# Designing an antibody Fv against a bacterial DUF2283 protein

The starting design is an antibody Fv modelled against the strands and neighboring loops of a bacterial DUF2283 domain-containing protein. Every structure and outcome here is computed, so anything said about binding is a prediction that has not been measured.

Target sequence: MKIQYDVEVDALYIEFRPLESGTAENKDLSEDVIANYGPDGKLAGLEILNASVVLGEKLHKVIVEVTPVQHTVQTA

Starting design: VH: EVQLVESGGGLVKPGGSLRLSCAASGYTVSNYFAHWVRQAPGKGLEWIGYIYSKRGIIHYNEKFKTRFTISVDKAKNSAYLQMNSLRAEDTAVYYCTRSSPFQKYFKYWGQGTLVTVSS VL: DIQMTQSPSSLSASVGDRVTITCRASEDIDDNLAWYQQKPGKVPKLLIYDADKLQTGVPSRFSGTGSGTDYTLTISSLQPEDVATYFCQQYYDPPYTFGQGTKLEIK

Residues are numbered sequentially along each chain, rather than by an antibody numbering scheme. Those labelled heavy or light belong to the binder.

The heavy chain makes most of the contacts. Its CDR-H3 lies across the target's strands, with heavy F102 against target Q4, D6, A11, L12, Y13 and E47. CDR-H1 meets target D28 and I34, while CDR-H2 reaches target V9 and D32. The light chain touches the target loop at G22 and T23.

Each round is compared with the baseline, the best design so far, and its substitutions carry forward only if it ranks better.

## Round 1

Q: What does heavy S100→V + heavy Y108→R do?

A: The pair ranks worse and is dropped. In CDR-H3, valine touches target N26 and E47 but lacks the hydroxyl with which serine hydrogen-bonds to E47. Arginine replaces tyrosine's hydrogen bond to target E25 with a salt bridge. Losing the hydroxyl may be costly, though either substitution could be responsible.

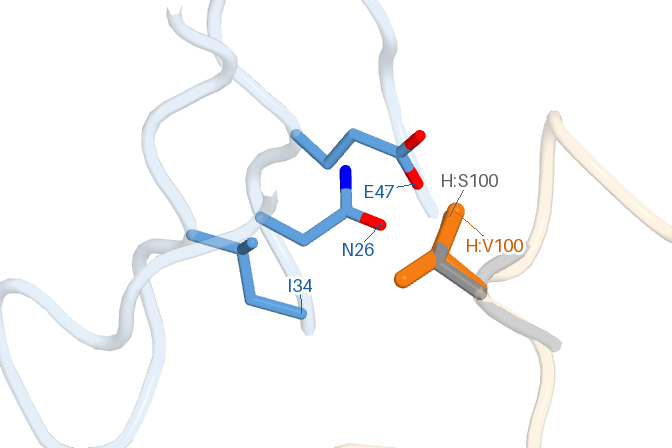
Heavy S100→V beside target N26, I34 and E47, with the old side chain gray, the new one orange and target residues blue. These views use one predicted model apiece and draw its polar contacts as dashes; the text goes by what most predictions agree on, which may be fewer bonds.

## Round 2

Q: How does heavy S100→T + heavy Y105→P fare?

A: It ranks about the same, so the baseline stays. Threonine keeps the hydrogen bond to target E47 and, with its extra methyl group, also meets target N26 and I34. Proline, further along CDR-H3, gives up tyrosine's contact with target T23. A gain and a loss may be cancelling.

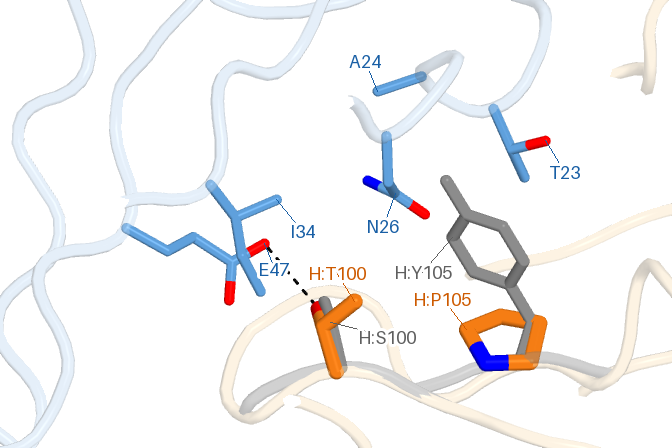
Heavy S100→T + heavy Y105→P with target T23, A24, N26, I34 and E47.

## Round 3

Q: What follows from heavy N31→R + heavy F33→I in CDR-H1?

A: The design ranks far worse, and the prediction cannot place it reliably. In the baseline, heavy N31 hydrogen-bonds to target D28 and touches target L49, while heavy F33 rests against target V9. Arginine might be too long, or isoleucine a poor replacement for the ring, but there are no dependable contacts to check.

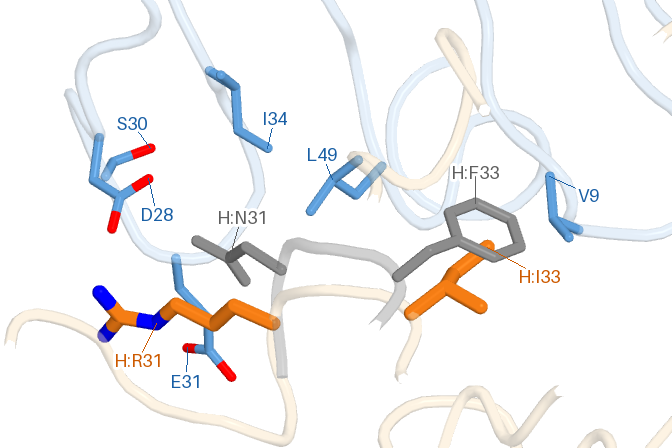
Heavy N31→R + heavy F33→I with target V9, D28, E31, I34 and L49.

## Round 4

Q: What about heavy N31→D + light L54→V?

A: This pair ranks far worse, with no trustworthy binding arrangement. Aspartate puts a negative charge where asparagine bonds to the acidic target D28, so repulsion is plausible. Light L54, in CDR-L2, bonds to target G22 through its backbone, which valine could do in principle. Neither substitution is tested alone.

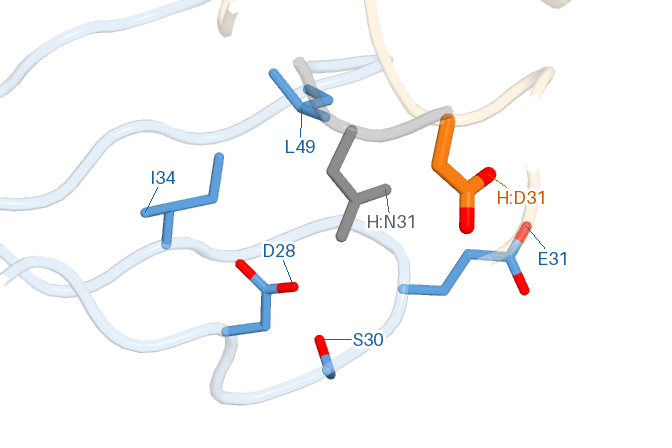
Heavy N31→D near target D28, S30, E31, I34 and L49.

## Round 5

Q: Where does heavy K54→T + heavy F102→A leave the design?

A: It ranks far worse, and its position on the target becomes uncertain. Heavy K54 in CDR-H2 normally forms a salt bridge with target D32 and a hydrogen bond to the backbone of target E31. Threonine is short and uncharged, while alanine removes the ring that covers the target's strands around A11 and Y13. Either loss could matter.

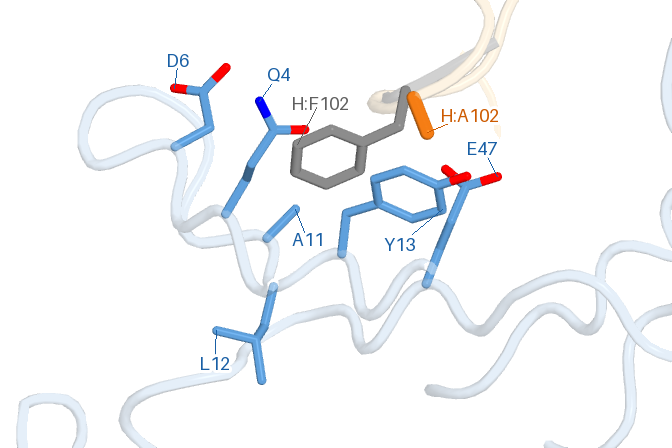
Heavy F102→A with target Q4, D6, A11, L12, Y13 and E47.

## Round 6

Q: What happens with heavy S100→T + heavy Q103→Y?

A: The pair ranks better and becomes the baseline. Glutamine only grazes target Y13, A24, N26, N36 and E47, whereas tyrosine settles against them and hydrogen-bonds to Y13. Threonine again keeps the bond to target E47 while reaching target N26 and I34. Nearby, heavy Y32 and R98 gain bonds to the backbone of target N26. CDR-H3 appears to fill this surface more fully, although the credit belongs to the pair.

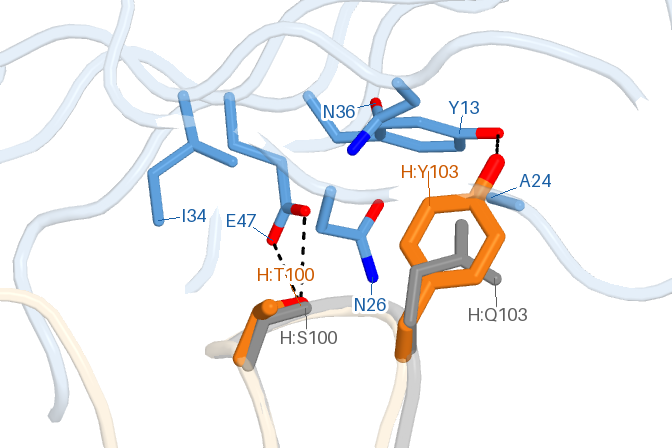
Heavy S100→T + heavy Q103→Y with target Y13, A24, N26, I34, N36 and E47.

## Round 7

Q: What is the effect of heavy Y32→E?

A: The variant ranks worse. This CDR-H1 tyrosine hydrogen-bonds to target D28 and the backbone of target N26, and lies against D28 and target I34. Glutamate still touches I34 but loses those bonds and brings its negative charge close to D28. Repulsion and the lost bonds probably both contribute.

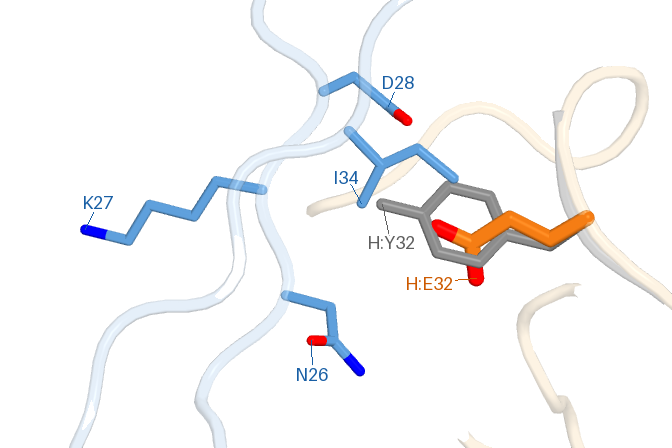
Heavy Y32→E with target N26, K27, D28 and I34.

## Round 8

Q: Does heavy K54→R change anything?

A: The ranking is essentially unchanged, and lysine stays. Arginine preserves the salt bridge with target D32, the bond to the backbone of target E31 and the contact with target L49, though it loses touch with target N50. Either long, positive side chain seems to suit this acidic loop.

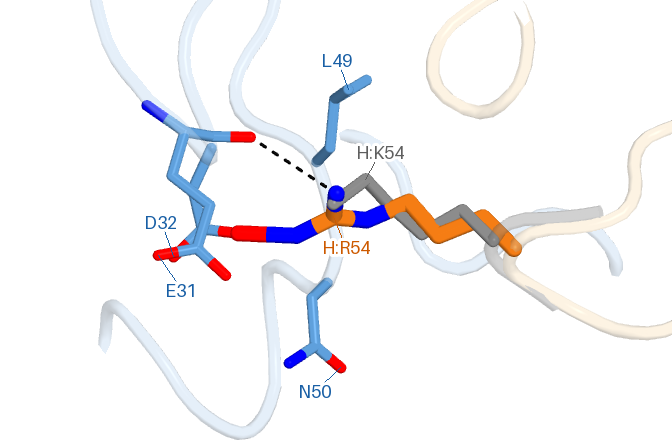
Heavy K54→R with target E31, D32, L49 and N50.

## Round 9

Q: How does the design respond to heavy Y52→E?

A: It ranks worse. Both side chains touch target V9 from CDR-H2, but a charged carboxylate is probably a poorer neighbor for valine than an aromatic ring. Heavy P101 also loses contact with target V9, and heavy R98 loses its bond to target N26.

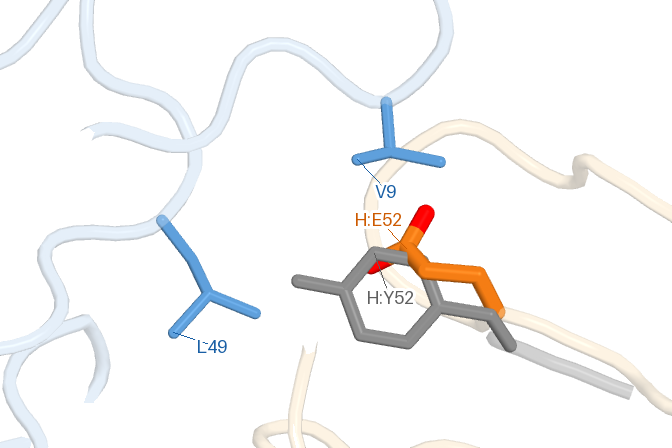
Heavy Y52→E beside target V9 and L49.

## Round 10

Q: What comes of light T56→L?

A: It ranks level with the baseline and is not kept. Threonine and leucine alike only brush target G22, T23 and P39. This CDR-L2 position seems too peripheral for a larger nonpolar side chain to matter.

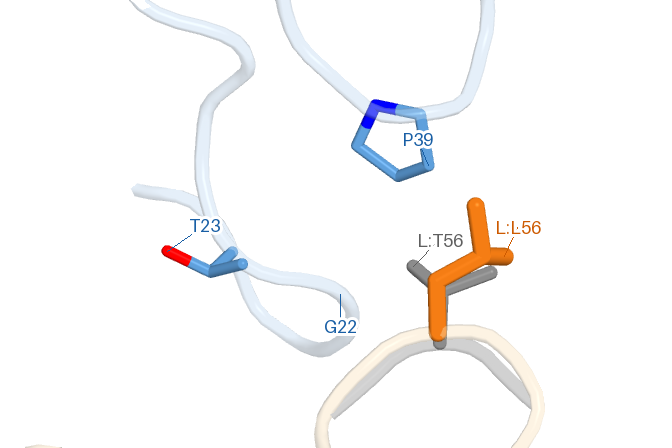
Light T56→L with target G22, T23 and P39.

## Round 11

Q: How does heavy F102→L compare?

A: Leucine ranks worse. It retains contact with target Y13 and E47, including the backbone hydrogen bond to E47, but no longer reaches target Q4, D6, A11 or L12. Being hydrophobic is apparently not enough: the site seems to need the ring's breadth, which also fits the result with alanine in round 5.

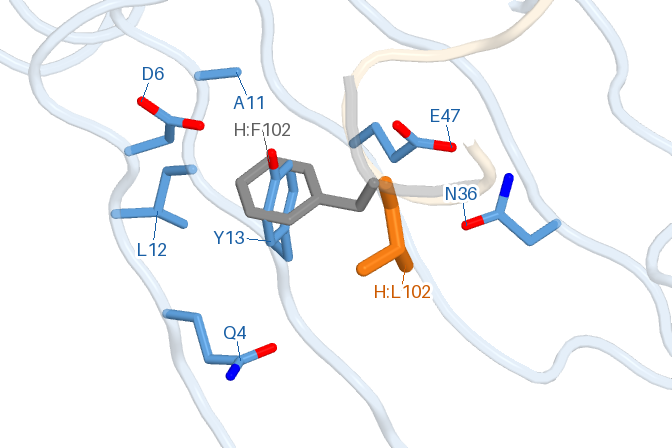
Heavy F102→L with target Q4, D6, A11, L12, Y13 and E47.

## Round 12

Q: What does heavy I57→Y + heavy Y105→F bring?

A: The combination ranks far worse. The new CDR-H2 tyrosine keeps contact with target V9, touches target E8 and bonds to its backbone. Phenylalanine still lies against target T23, although heavy K107 and light Q55 lose their hydrogen bonds to that residue. These modest changes do not explain so large a drop.

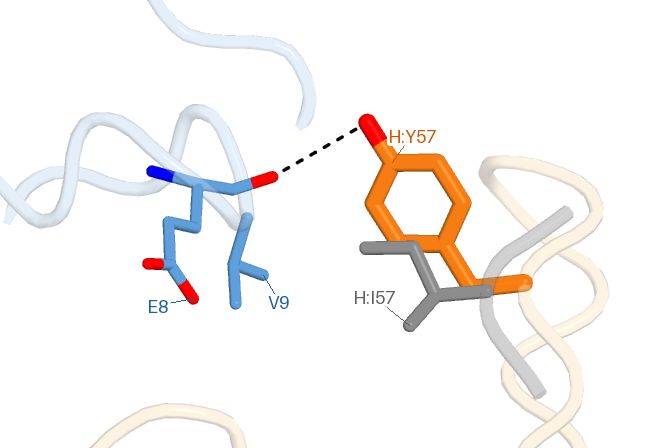
Heavy I57→Y with target E8 and V9.

## Round 13

Q: What results from heavy Y32→I + heavy T100→V?

A: The variant ranks far worse, and no convincing complex emerges. Both substitutions remove a hydroxyl from a residue that hydrogen-bonds to the target: heavy Y32 to target D28 and N26, and heavy T100 to target E47. Rounds 1 and 7 also suggest that these bonds matter, but the two effects cannot be separated here.

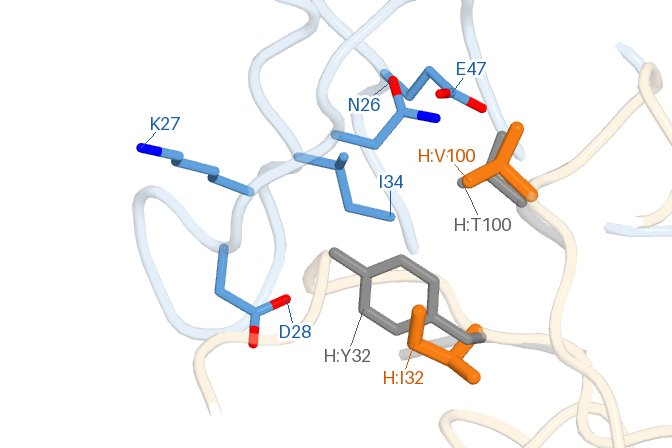
Heavy Y32→I + heavy T100→V, laid onto the baseline's pose, with target N26, D28, I34 and E47.

## Round 14

Q: How does heavy Y52→W + light Y49→F turn out?

A: It ranks about the same and is set aside. Tryptophan holds the contact with target V9 and extends to target L49. At light framework position 49, phenylalanine stays against target G22 and T23 but loses the bond to the G22 backbone. Both aromatic swaps may be tolerated, or they may offset each other. The bonds to target T23 lost in round 12 vanish here too, so they are unlikely to account for that drop alone.

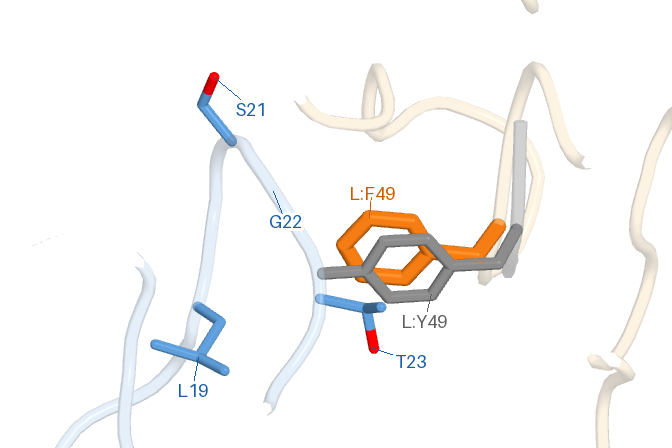
Light Y49→F with target L19, S21, G22 and T23.

## Round 15

Q: What happens with heavy T100→G + heavy Y103→E?

A: Together they rank worse. Glycine gives up threonine's bond to target E47 and its contacts with target N26 and I34. Glutamate bonds to target N26, but loses tyrosine's broad contact and places a negative charge near target E47. A less filled surface and charge repulsion are both plausible causes.

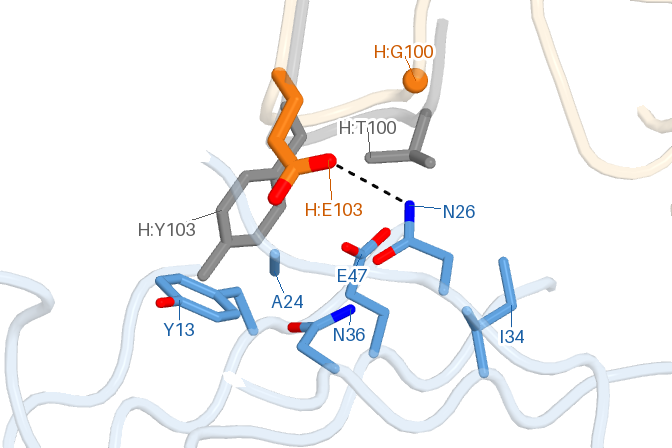
Heavy T100→G + heavy Y103→E with target Y13, A24, N26, I34, N36 and E47.

## Round 16

Q: What is the outcome of heavy R55→K + heavy K107→Q?

A: This design ranks better and replaces the baseline. In CDR-H2, lysine preserves arginine's salt bridge with target D10 and adds a hydrogen bond to target N50. In CDR-H3, glutamine still touches target T23 but gives up the salt bridge with target E25 and the bonds to target T23 and A24. Those interactions appear dispensable. The new bond may help, but the contacts do not clearly explain the gain or divide it between the substitutions.

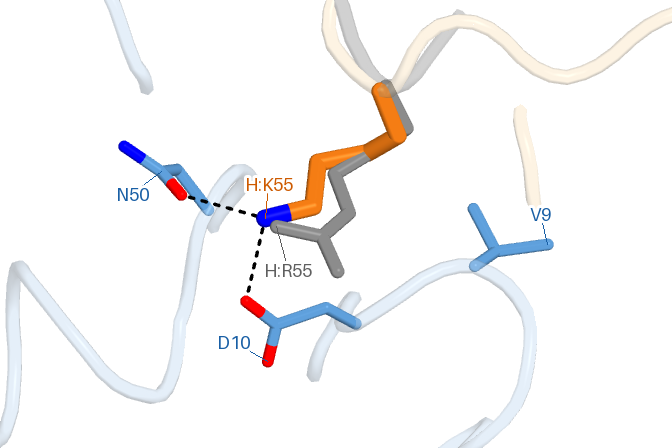
Heavy R55→K with target V9, D10 and N50.

## Round 17

Q: What does heavy N31→V do?

A: Valine ranks better and is kept. Asparagine hydrogen-bonds to target D28 and the backbone of target E31, and touches target L49. Valine instead nestles against target D28, E31 and I34, while heavy Y32 gains a bond to the D28 backbone. A compact, uncharged side chain seems to fit here, consistent with the poor showing of the pairs containing arginine or aspartate.

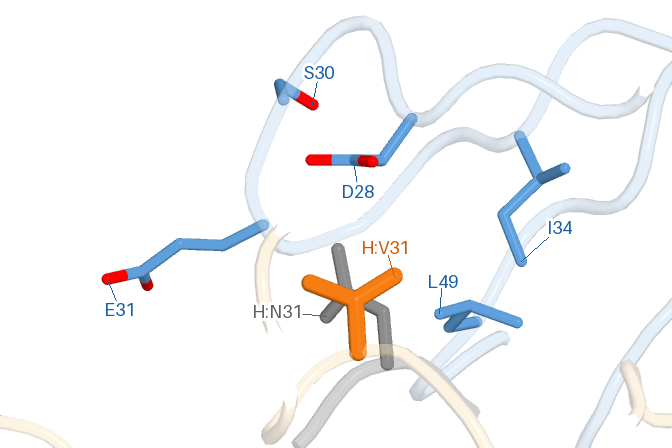
Heavy N31→V with target D28, S30, E31, I34 and L49.

## The final design and what the target wants

The best design carries heavy N31→V + R55→K + S100→T + Q103→Y + K107→Q, with the light chain unchanged. It ranks far better than the start, and its interface is predicted with confidence.

Final design: VH: EVQLVESGGGLVKPGGSLRLSCAASGYTVSVYFAHWVRQAPGKGLEWIGYIYSKKGIIHYNEKFKTRFTISVDKAKNSAYLQMNSLRAEDTAVYYCTRSTPFYKYFQYWGQGTLVTVSS VL: DIQMTQSPSSLSASVGDRVTITCRASEDIDDNLAWYQQKPGKVPKLLIYDADKLQTGVPSRFSGTGSGTDYTLTISSLQPEDVATYFCQQYYDPPYTFGQGTKLEIK

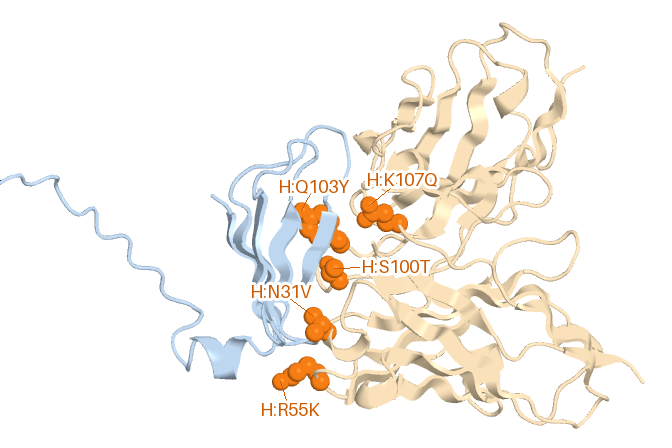
The whole final complex, with the target pale blue, the binder pale orange and the side chains that differ from the start as orange spheres.

The predictions favor an interface centered on heavy CDR-H3, with a broad aromatic ring at heavy 102 over the target's strands. They also favor, as a pair, threonine at heavy 100 bonding to target E47 and tyrosine at heavy 103 bonding to target Y13.

Around that center, the preferred residues are a compact valine at heavy 31, a hydrogen-bonding tyrosine at heavy 32 and an aromatic ring at heavy 52 beside target V9. Positive side chains at heavy 54 and 55 complement target D32 and D10, while heavy 107 seems not to need a charge. The light chain holds the target loop at G22 and T23, with no predicted benefit from leucine at light 56.

The predictions argue against shrinking heavy 102, removing the hydroxyl at heavy 100, or placing acidic side chains near target V9, D28 or E47. The clearest evidence comes from the single substitutions at heavy 31, 32, 52 and 102, while preferences drawn from pairs remain more tentative.